A methionine on one of the target's helices lay at the heart of the binding site, in a patch rich in other methionines and bordered by lysines. The target was a DUF3783 domain-containing protein from Clostridium, and the binder was a helical minibinder of 87 residues.

Target sequence: MSRPCIIICNFNDKEAKLLKTYGSMMGLKDQIRVNWTNGNTLVKDILEDNISSECEEEIRDRAIIFNDLPNMKVSMFIDNMKKMRIAPAMKAIVTETSINWTLSHLLKNLIEERKAERQGREAKHIEE

Starting binder sequence: MEEEGEEAFRKLSYIVYLTRQELLRRGPGHPLMREFRDMLAEVMFDIAKAIDDADEAGDEDIYYRALIEIKEKYHRKFEELLERIKQ

Computed backbone of the complex, before any changes:
Amino acid sequence: MSRPCIIICNFNDKEAKLLKTYGSMMGLKDQIRVNWTNGNTLVKDILEDNISSECEEEIRDRAIIFNDLPNMKVSMFIDNMKKMRIAPAMKAIVTETSINWTLSHLLKNLIEERKAERQGREAKHIEE
Amino acid sequence: MEEEGEEAFRKLSYIVYLTRQELLRRGPGHPLMREFRDMLAEVMFDIAKAIDDADEAGDEDIYYRALIEIKEKYHRKFEELLERIKQ
């Protein structure tokens, strides 16, 4: 809640090291690493380092979840990241709603948002 | 080699931080924002290559030496960019 950080999910060791390095340079040094085996952990518990290895589903999609960061800082991080050798990942900001979700539920929600964006993109010009 | 590489990385990170903070203070449309992003992307590309090279050779000193070289290549460039942004 009052912890400016990112949660990085489902990245391998090399990708996580690169994200930690990149985060240090962008002022995002506090990074919490999780994966699909932590799927039953609530986002708020992740933010307090209370992470369990209980899960019901194997959701391996990569995600970066921003918490308590100014929007411009998030935007700069994302824009520069596009030029990196890091695999594409879904992106989210922790909200008053999503902080109470499990990691798995958050990931499912992002997958549904990605599907909706792809459908909406068919009605728009290519702008990204 | 580890301590020297980490110190080089800390020094480079600090000048990058100062440059980013000045751009944020000036606003999202500052004309030098693109140059900052391009230079940082170059640094991160070199760091990613250093990680790969060290892993391939099984020798972490390759990574730390690369950090020193990257700092030597870019530190002054970021200092100069920061001064241009302040004007």
């Amino acid at each position: 809640m009052s912890r400016p950080c990112i949660i990085i999910c489902n990245f391998n060791d090399k990708e996580a090291k690169l994200l930690k390095t990149y985060g240090s340079m962008m002022g995002l040094k506090d990074q919490i690493r999780v994966n699909w085996t932590n799927g039953n952990t609530l986002v708020k518990d992740i933010l307090e380092d209370n992470i369990s290895s209980e899960c019901e589903e194997e959701i391996r999609d990569r995600a970066i979840i921003f918490n308590d960061l100014p929007n411009m800082k998030v935007s700069m991080f994302i824009d520069n990241m596009k030029k990196m050798r890091i695999a594409p990942a879904m992106k989210a900001i922790v909200t008053e709603t999503s902080i109470n979700w499990t990691l798995s539920h958050l990931l499912k929600n992002l997958i549904e948002e990605r599907k909706a964006e792809r459908q909406g993109r068919e009605a728009k010009h290519i702008e990204e | 080699m580890e301590e020297e590489g980490e110190e080089a990385f800390r020094k480079l990170s600090y000048i990058v931080y100062l440059t980013r903070q000045e751009l944020l203070r000036r606003g999202p449309g500052h004309p030098l924002m693109r140059e900052f992003r391009d230079m940082l992307a170059e640094v991160m590309f070199d760091i990613a290559k250093a990680i790969d090279d060290a892993d391939e050779a099984g020798d972490e000193d390759i990574y730390y030496r690369a950090l020193i070289e990257i700092k030597e290549k870019y530190h002054r460039k970021f200092e100069e960019l920061l001064e241009r942004i302040k004007q």

All structures and binding effects here were model predictions, and experiments might show something different.

That central methionine was the target's Met25, and the binder's first two helices lay against it. The first variant carried M44K in the second helix, where Met44 nestled among the target's Leu18, Thr21, Tyr22 and Met84. Its predicted interaction lost strength against the starting design. No reliable bound arrangement emerged, probably because burying a charged lysine in this largely nonpolar patch was costly.

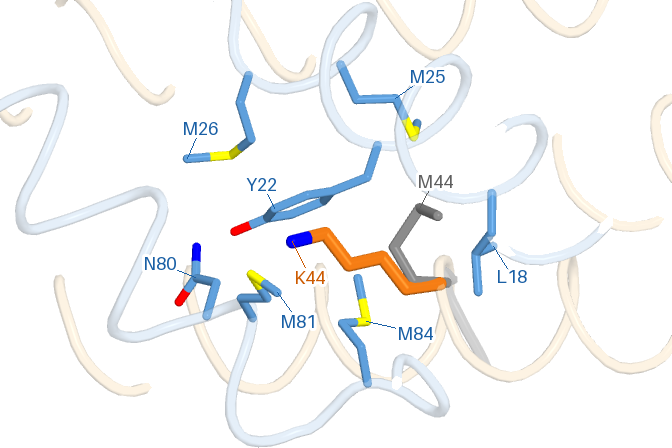
M44K laid onto the earlier pose, with the old side chain gray, the new one orange, and target residues including Leu18, Tyr22 and Met84 blue. Only one of the repeated predictions is pictured each time, with dashes for its possible hydrogen bonds; some don't hold up in repeat predictions, and the text doesn't count them.

K49Y replaced a second-helix lysine that had no consistent contact with the target. In simulations of the complex, this variant was predicted to bind less favorably than the starting design. Its placement was uncertain, and the contacts offered no explanation for the loss.

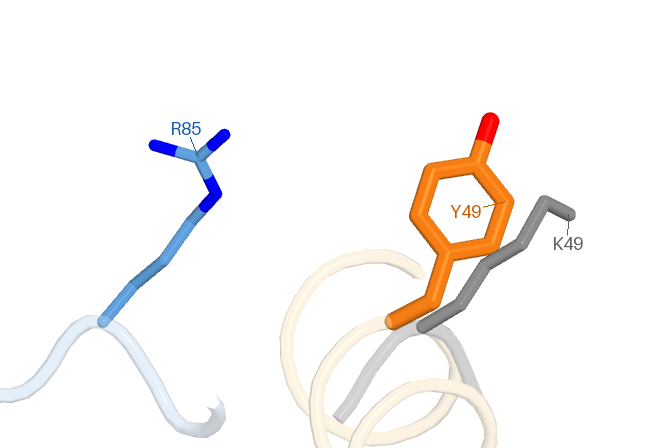
K49Y, shown with the target's Arg85.

S13F put a large aromatic ring on the first helix, where Ser13 only grazed the target's Met25. When modeled, the mutation appeared to impair binding. The binder had no well-defined position, and one possible reason was that phenylalanine needed more room than the serine had occupied.

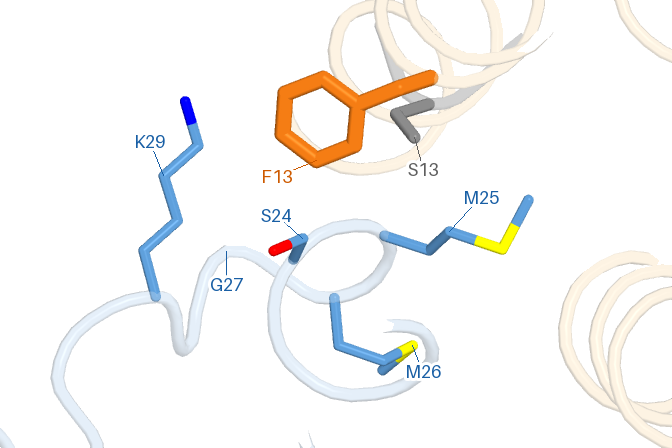
S13F, with target residues including Ser24, Met25 and Gly27.

L12E exchanged a first-helix leucine resting on the target's Met25 for glutamate. If tested, this variant was expected to come out about level with the starting design, which was retained. Glu12 made no lasting contact, and the binder shifted. Its Arg20 left the target's Met26 and its Phe9 left the target's Ser24, but its Ser13, Ile47 and Tyr63 gained contacts with the target's Met25, Leu18 and Thr21, respectively. These gains may have offset the losses.

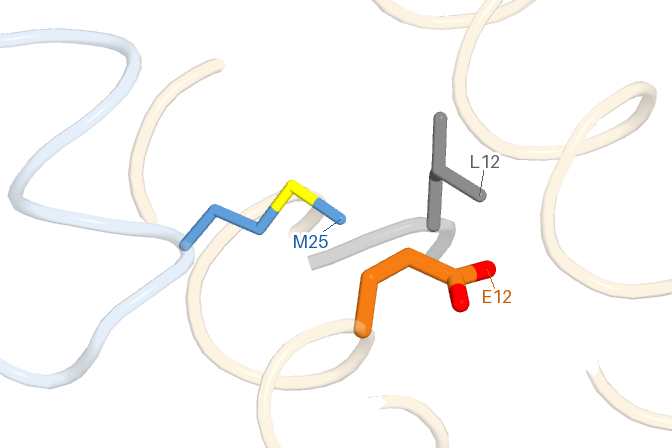
L12E, shown with the target's Met25.

L24R changed the first-helix leucine that leaned on the target's Met76. The computed interaction was weaker than that of the starting design. The complex could not be modeled with confidence, but arginine plausibly made a poor partner for methionine and brought a positive charge near the target's Lys73.

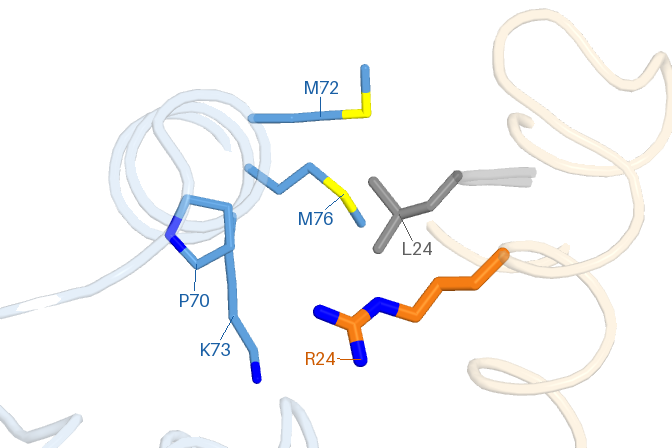
L24R, with the target's Pro70, Met72, Lys73 and Met76.

D38Y placed tyrosine on the second helix, where Asp38 formed a salt bridge with the target's Lys83. In simulations, the variant was computed to bind less favorably than the starting design. It found no dependable placement, perhaps because a neutral ring could not replace the charge pairing.

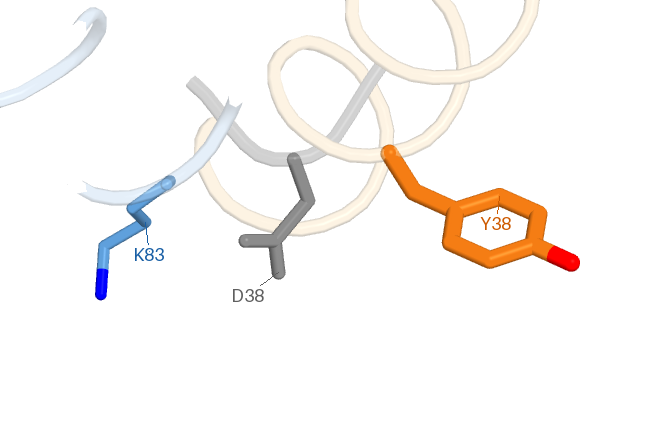
D38Y, shown with the target's Lys83.

A41Q lengthened a second-helix alanine that just brushed the target's Lys83. As modeled, this change appeared to weaken binding. The bound arrangement was uncertain, leaving no contacts from which to read a cause.

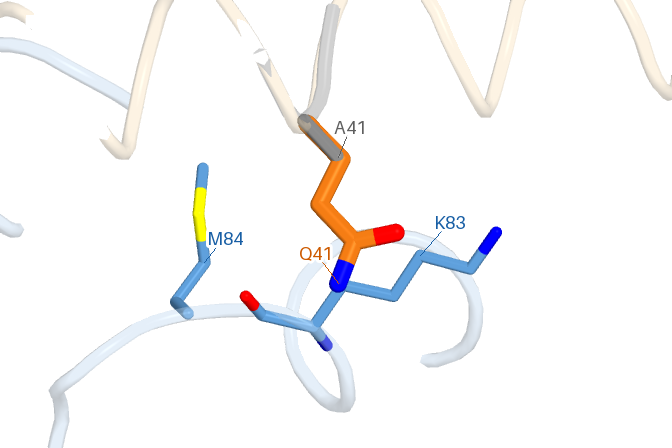
A41Q laid onto the earlier pose, with the target's Lys83 and Met84.

D38E returned to the aspartate paired with the target's Lys83, keeping its charge while adding a methylene group. The prediction was that it would fall behind the starting design in a test. No trustworthy pose was obtained. Since tyrosine had also fared worse, the position seemed to favor aspartate's short reach as well as its charge.

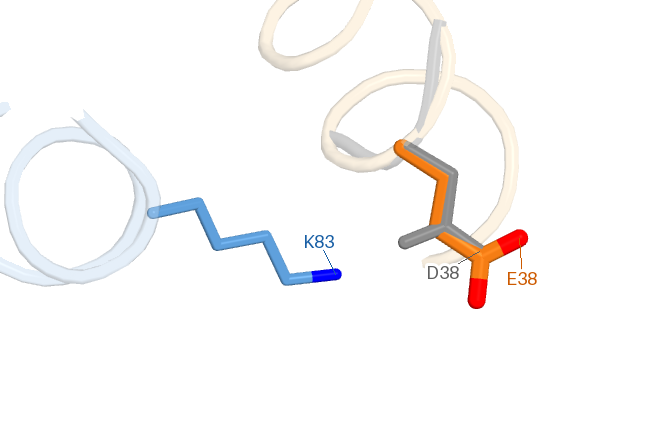
D38E laid onto the earlier pose, with the target's Lys83.

A41K put lysine in place of the alanine that lightly touched the target's Lys83. The predicted interaction kept roughly the strength of the starting design, although the binder's placement was doubtful, and the mutation was not retained. Why lysine was tolerated where glutamine was not remained unclear, since size alone could not account for it.

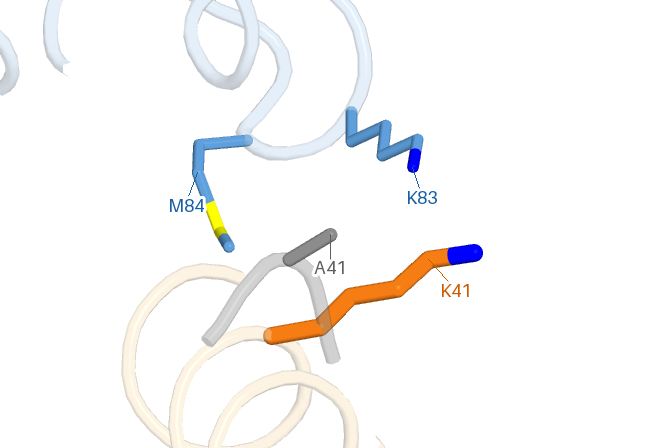
A41K, shown with the target's Lys83 and Met84.

R37S shortened a second-helix arginine that formed a salt bridge with the target's Asp79 and lay against Asn80. In simulations, this variant was predicted to bind more favorably than the starting design, and it became the best design so far. Ser37 hydrogen-bonded to the target's Asn80 and touched Lys83, while the binder's Leu40 gained contact with the target's Tyr22. A small, neutral side chain may have let the helix settle more snugly beside the target's positive Lys83, outweighing the lost salt bridge.

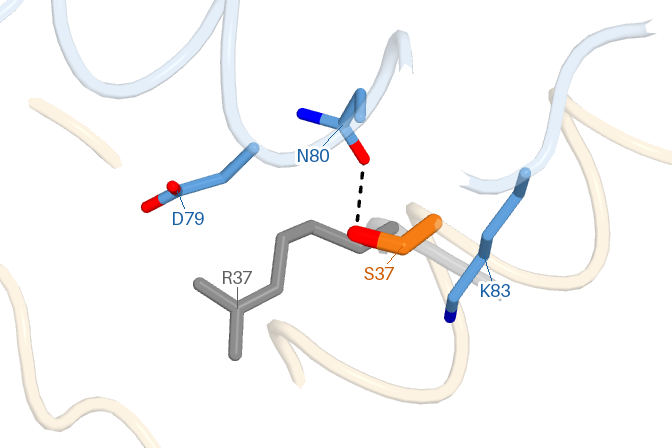
R37S, with the target's Asp79, Asn80 and Lys83.

On that background, M33Q replaced a second-helix methionine that touched the target's Met76. As modeled, the mutation appeared to impair binding and was set aside. The binder had no clear position. Glutamine was similar in size to methionine, so its polar amide was the likelier difficulty against a nonpolar partner.

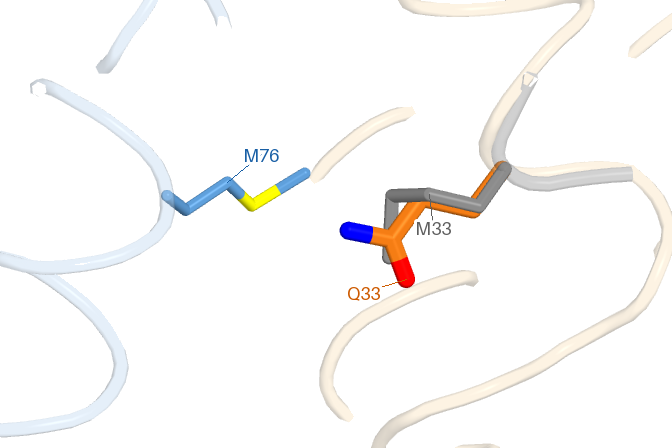
M33Q, shown with the target's Met76.

Q21E gave a negative charge to a first-helix position where glutamine had made no stable contact. If tested, it was expected to come out ahead of the best design so far, and it was carried forward with R37S. Glu21 made no stable contact either, and the binder's Ala41 lost touch with the target's Lys83. The contacts did not explain the gain, though longer-range attraction to the target's Lys73 was a possibility.

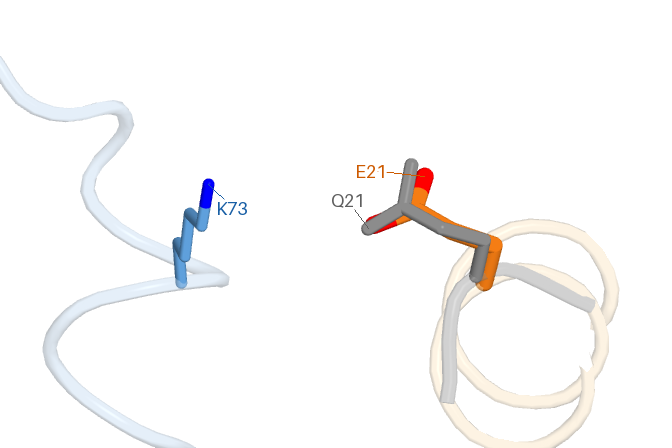
Q21E, shown with the target's Lys73.

P28L altered the loop between the binder's first two helices, where proline rested on the target's Met72. The predicted interaction gained strength over the best design so far, and the mutation was kept. Leu28 reached the target's Met76 as well as Met72, and the binder's Ala41 regained contact with the target's Lys83. The longer hydrophobic side chain probably covered these methionines more fully.

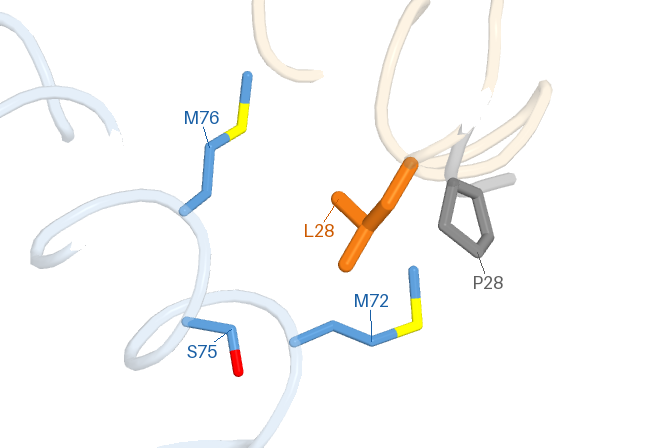
P28L, with the target's Met72, Ser75 and Met76.

I47H replaced a second-helix isoleucine lying against the target's Thr21. In simulations, its predicted binding was less favorable than that of the best design so far. His47 kept the isoleucine's contact and added a hydrogen bond to the threonine. Elsewhere, the binder's Leu12 and Ala41 gained contacts with the target's Met25 and Met84, respectively, while its Phe9 lost the target's Ser24. The new hydrogen bond may not have repaid the cost of taking a polar ring out of water.

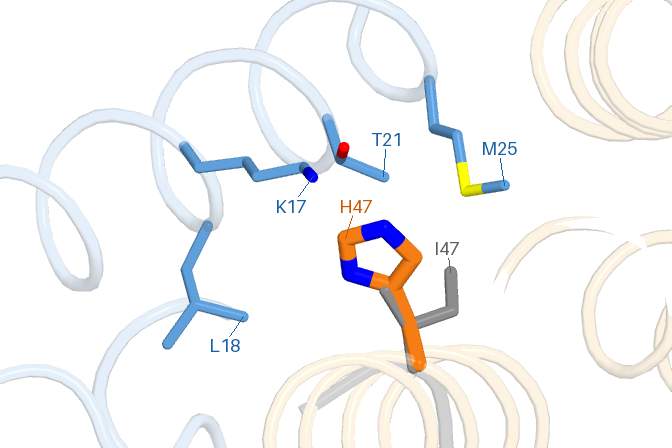
I47H, with the target's Lys17, Leu18, Thr21 and Met25.

R20G removed a first-helix side chain that hydrogen-bonded to the backbone of the target's Met26, lay against Met26 and Met76, and sat near the like-charged Lys73. When modeled, it appeared to enhance binding greatly, and the variant became the best design so far. Gly20 hardly reached the target's Met76, but the binder's Tyr17 now made a backbone-to-backbone hydrogen bond with the target's Met25. The previously introduced Glu21 also formed a salt bridge with the target's Lys73. Removing arginine probably relieved both crowding and repulsion, allowing its neighbors to engage.

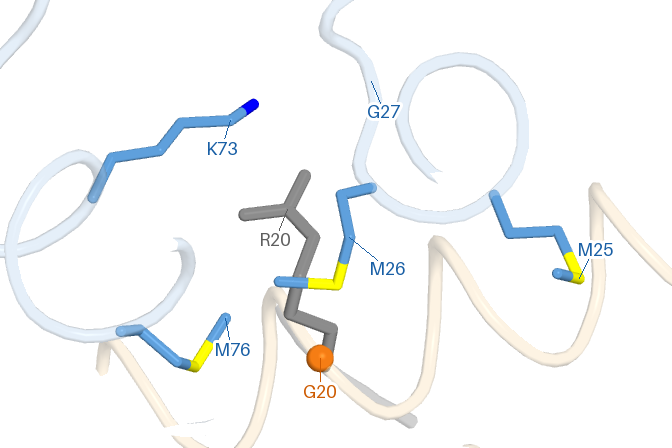
R20G, with target residues including Met25, Met26, Lys73 and Met76.

L40M changed a second-helix leucine seated against the target's Tyr22, Met25 and Met84. In a test, it was expected to finish about level with the best design so far, so leucine stayed. Met40 kept those contacts and also reached the target's Met26, suggesting that either hydrophobic side chain filled the space adequately.

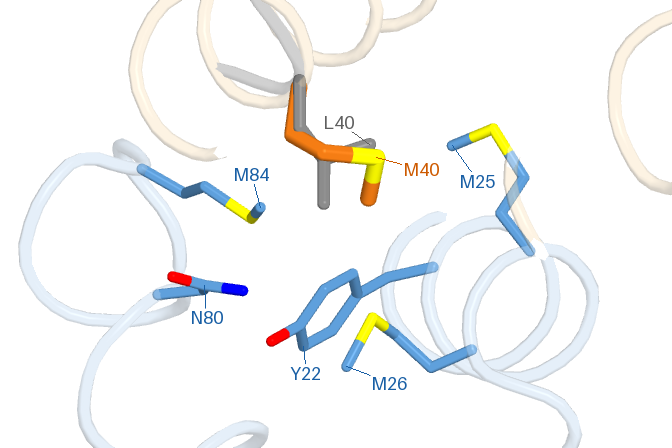
L40M, with target residues including Tyr22, Met25, Met26 and Met84.

The best design overall combined R20G, Q21E, P28L and R37S. It was predicted to bind far better than the starting design, with a confidently modeled interface.

Final binder sequence: MEEEGEEAFRKLSYIVYLTGEELLRRGLGHPLMREFSDMLAEVMFDIAKAIDDADEAGDEDIYYRALIEIKEKYHRKFEELLERIKQ

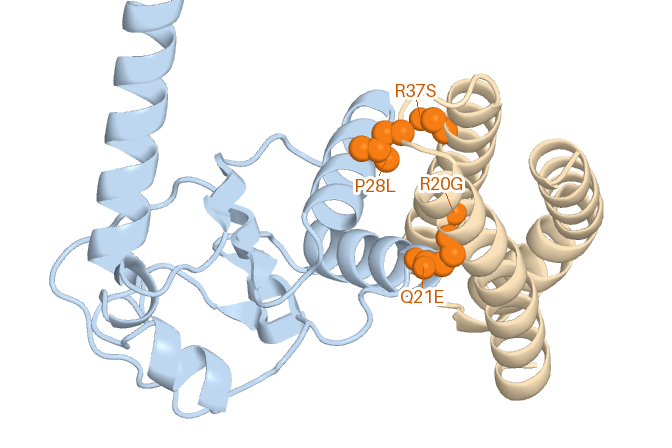
The final complex, with the target pale blue, the binder pale orange, and side chains that differ from the start as orange spheres.

Taken together, the predictions favored a binder that covered this target's methionine-rich surface with hydrophobic side chains. The binder's Phe9, Val16, Leu40, Val43 and Met44 gathered around the target's Met25, and its Leu24, Leu28 and Met33 covered the patch formed by the target's Met72 and Met76. Polar or charged replacements at binder positions 24, 33, 44 and 47 were disfavored, whereas position 12 tolerated glutamate and position 40 accepted leucine or methionine.

Around that core, the predictions favored acidic residues facing the target's lysines, with the binder's Glu21 paired to Lys73 and its Asp38 to Lys83. The binder's Asp52 likewise met the target's Lys14, though that position was never varied. Small residues did better than arginine at binder positions 20 and 37, with glycine at the former and serine at the latter. Besides those arginines, the choices to avoid were phenylalanine at position 13, tyrosine or glutamate at 38, glutamine at 41 and tyrosine at 49.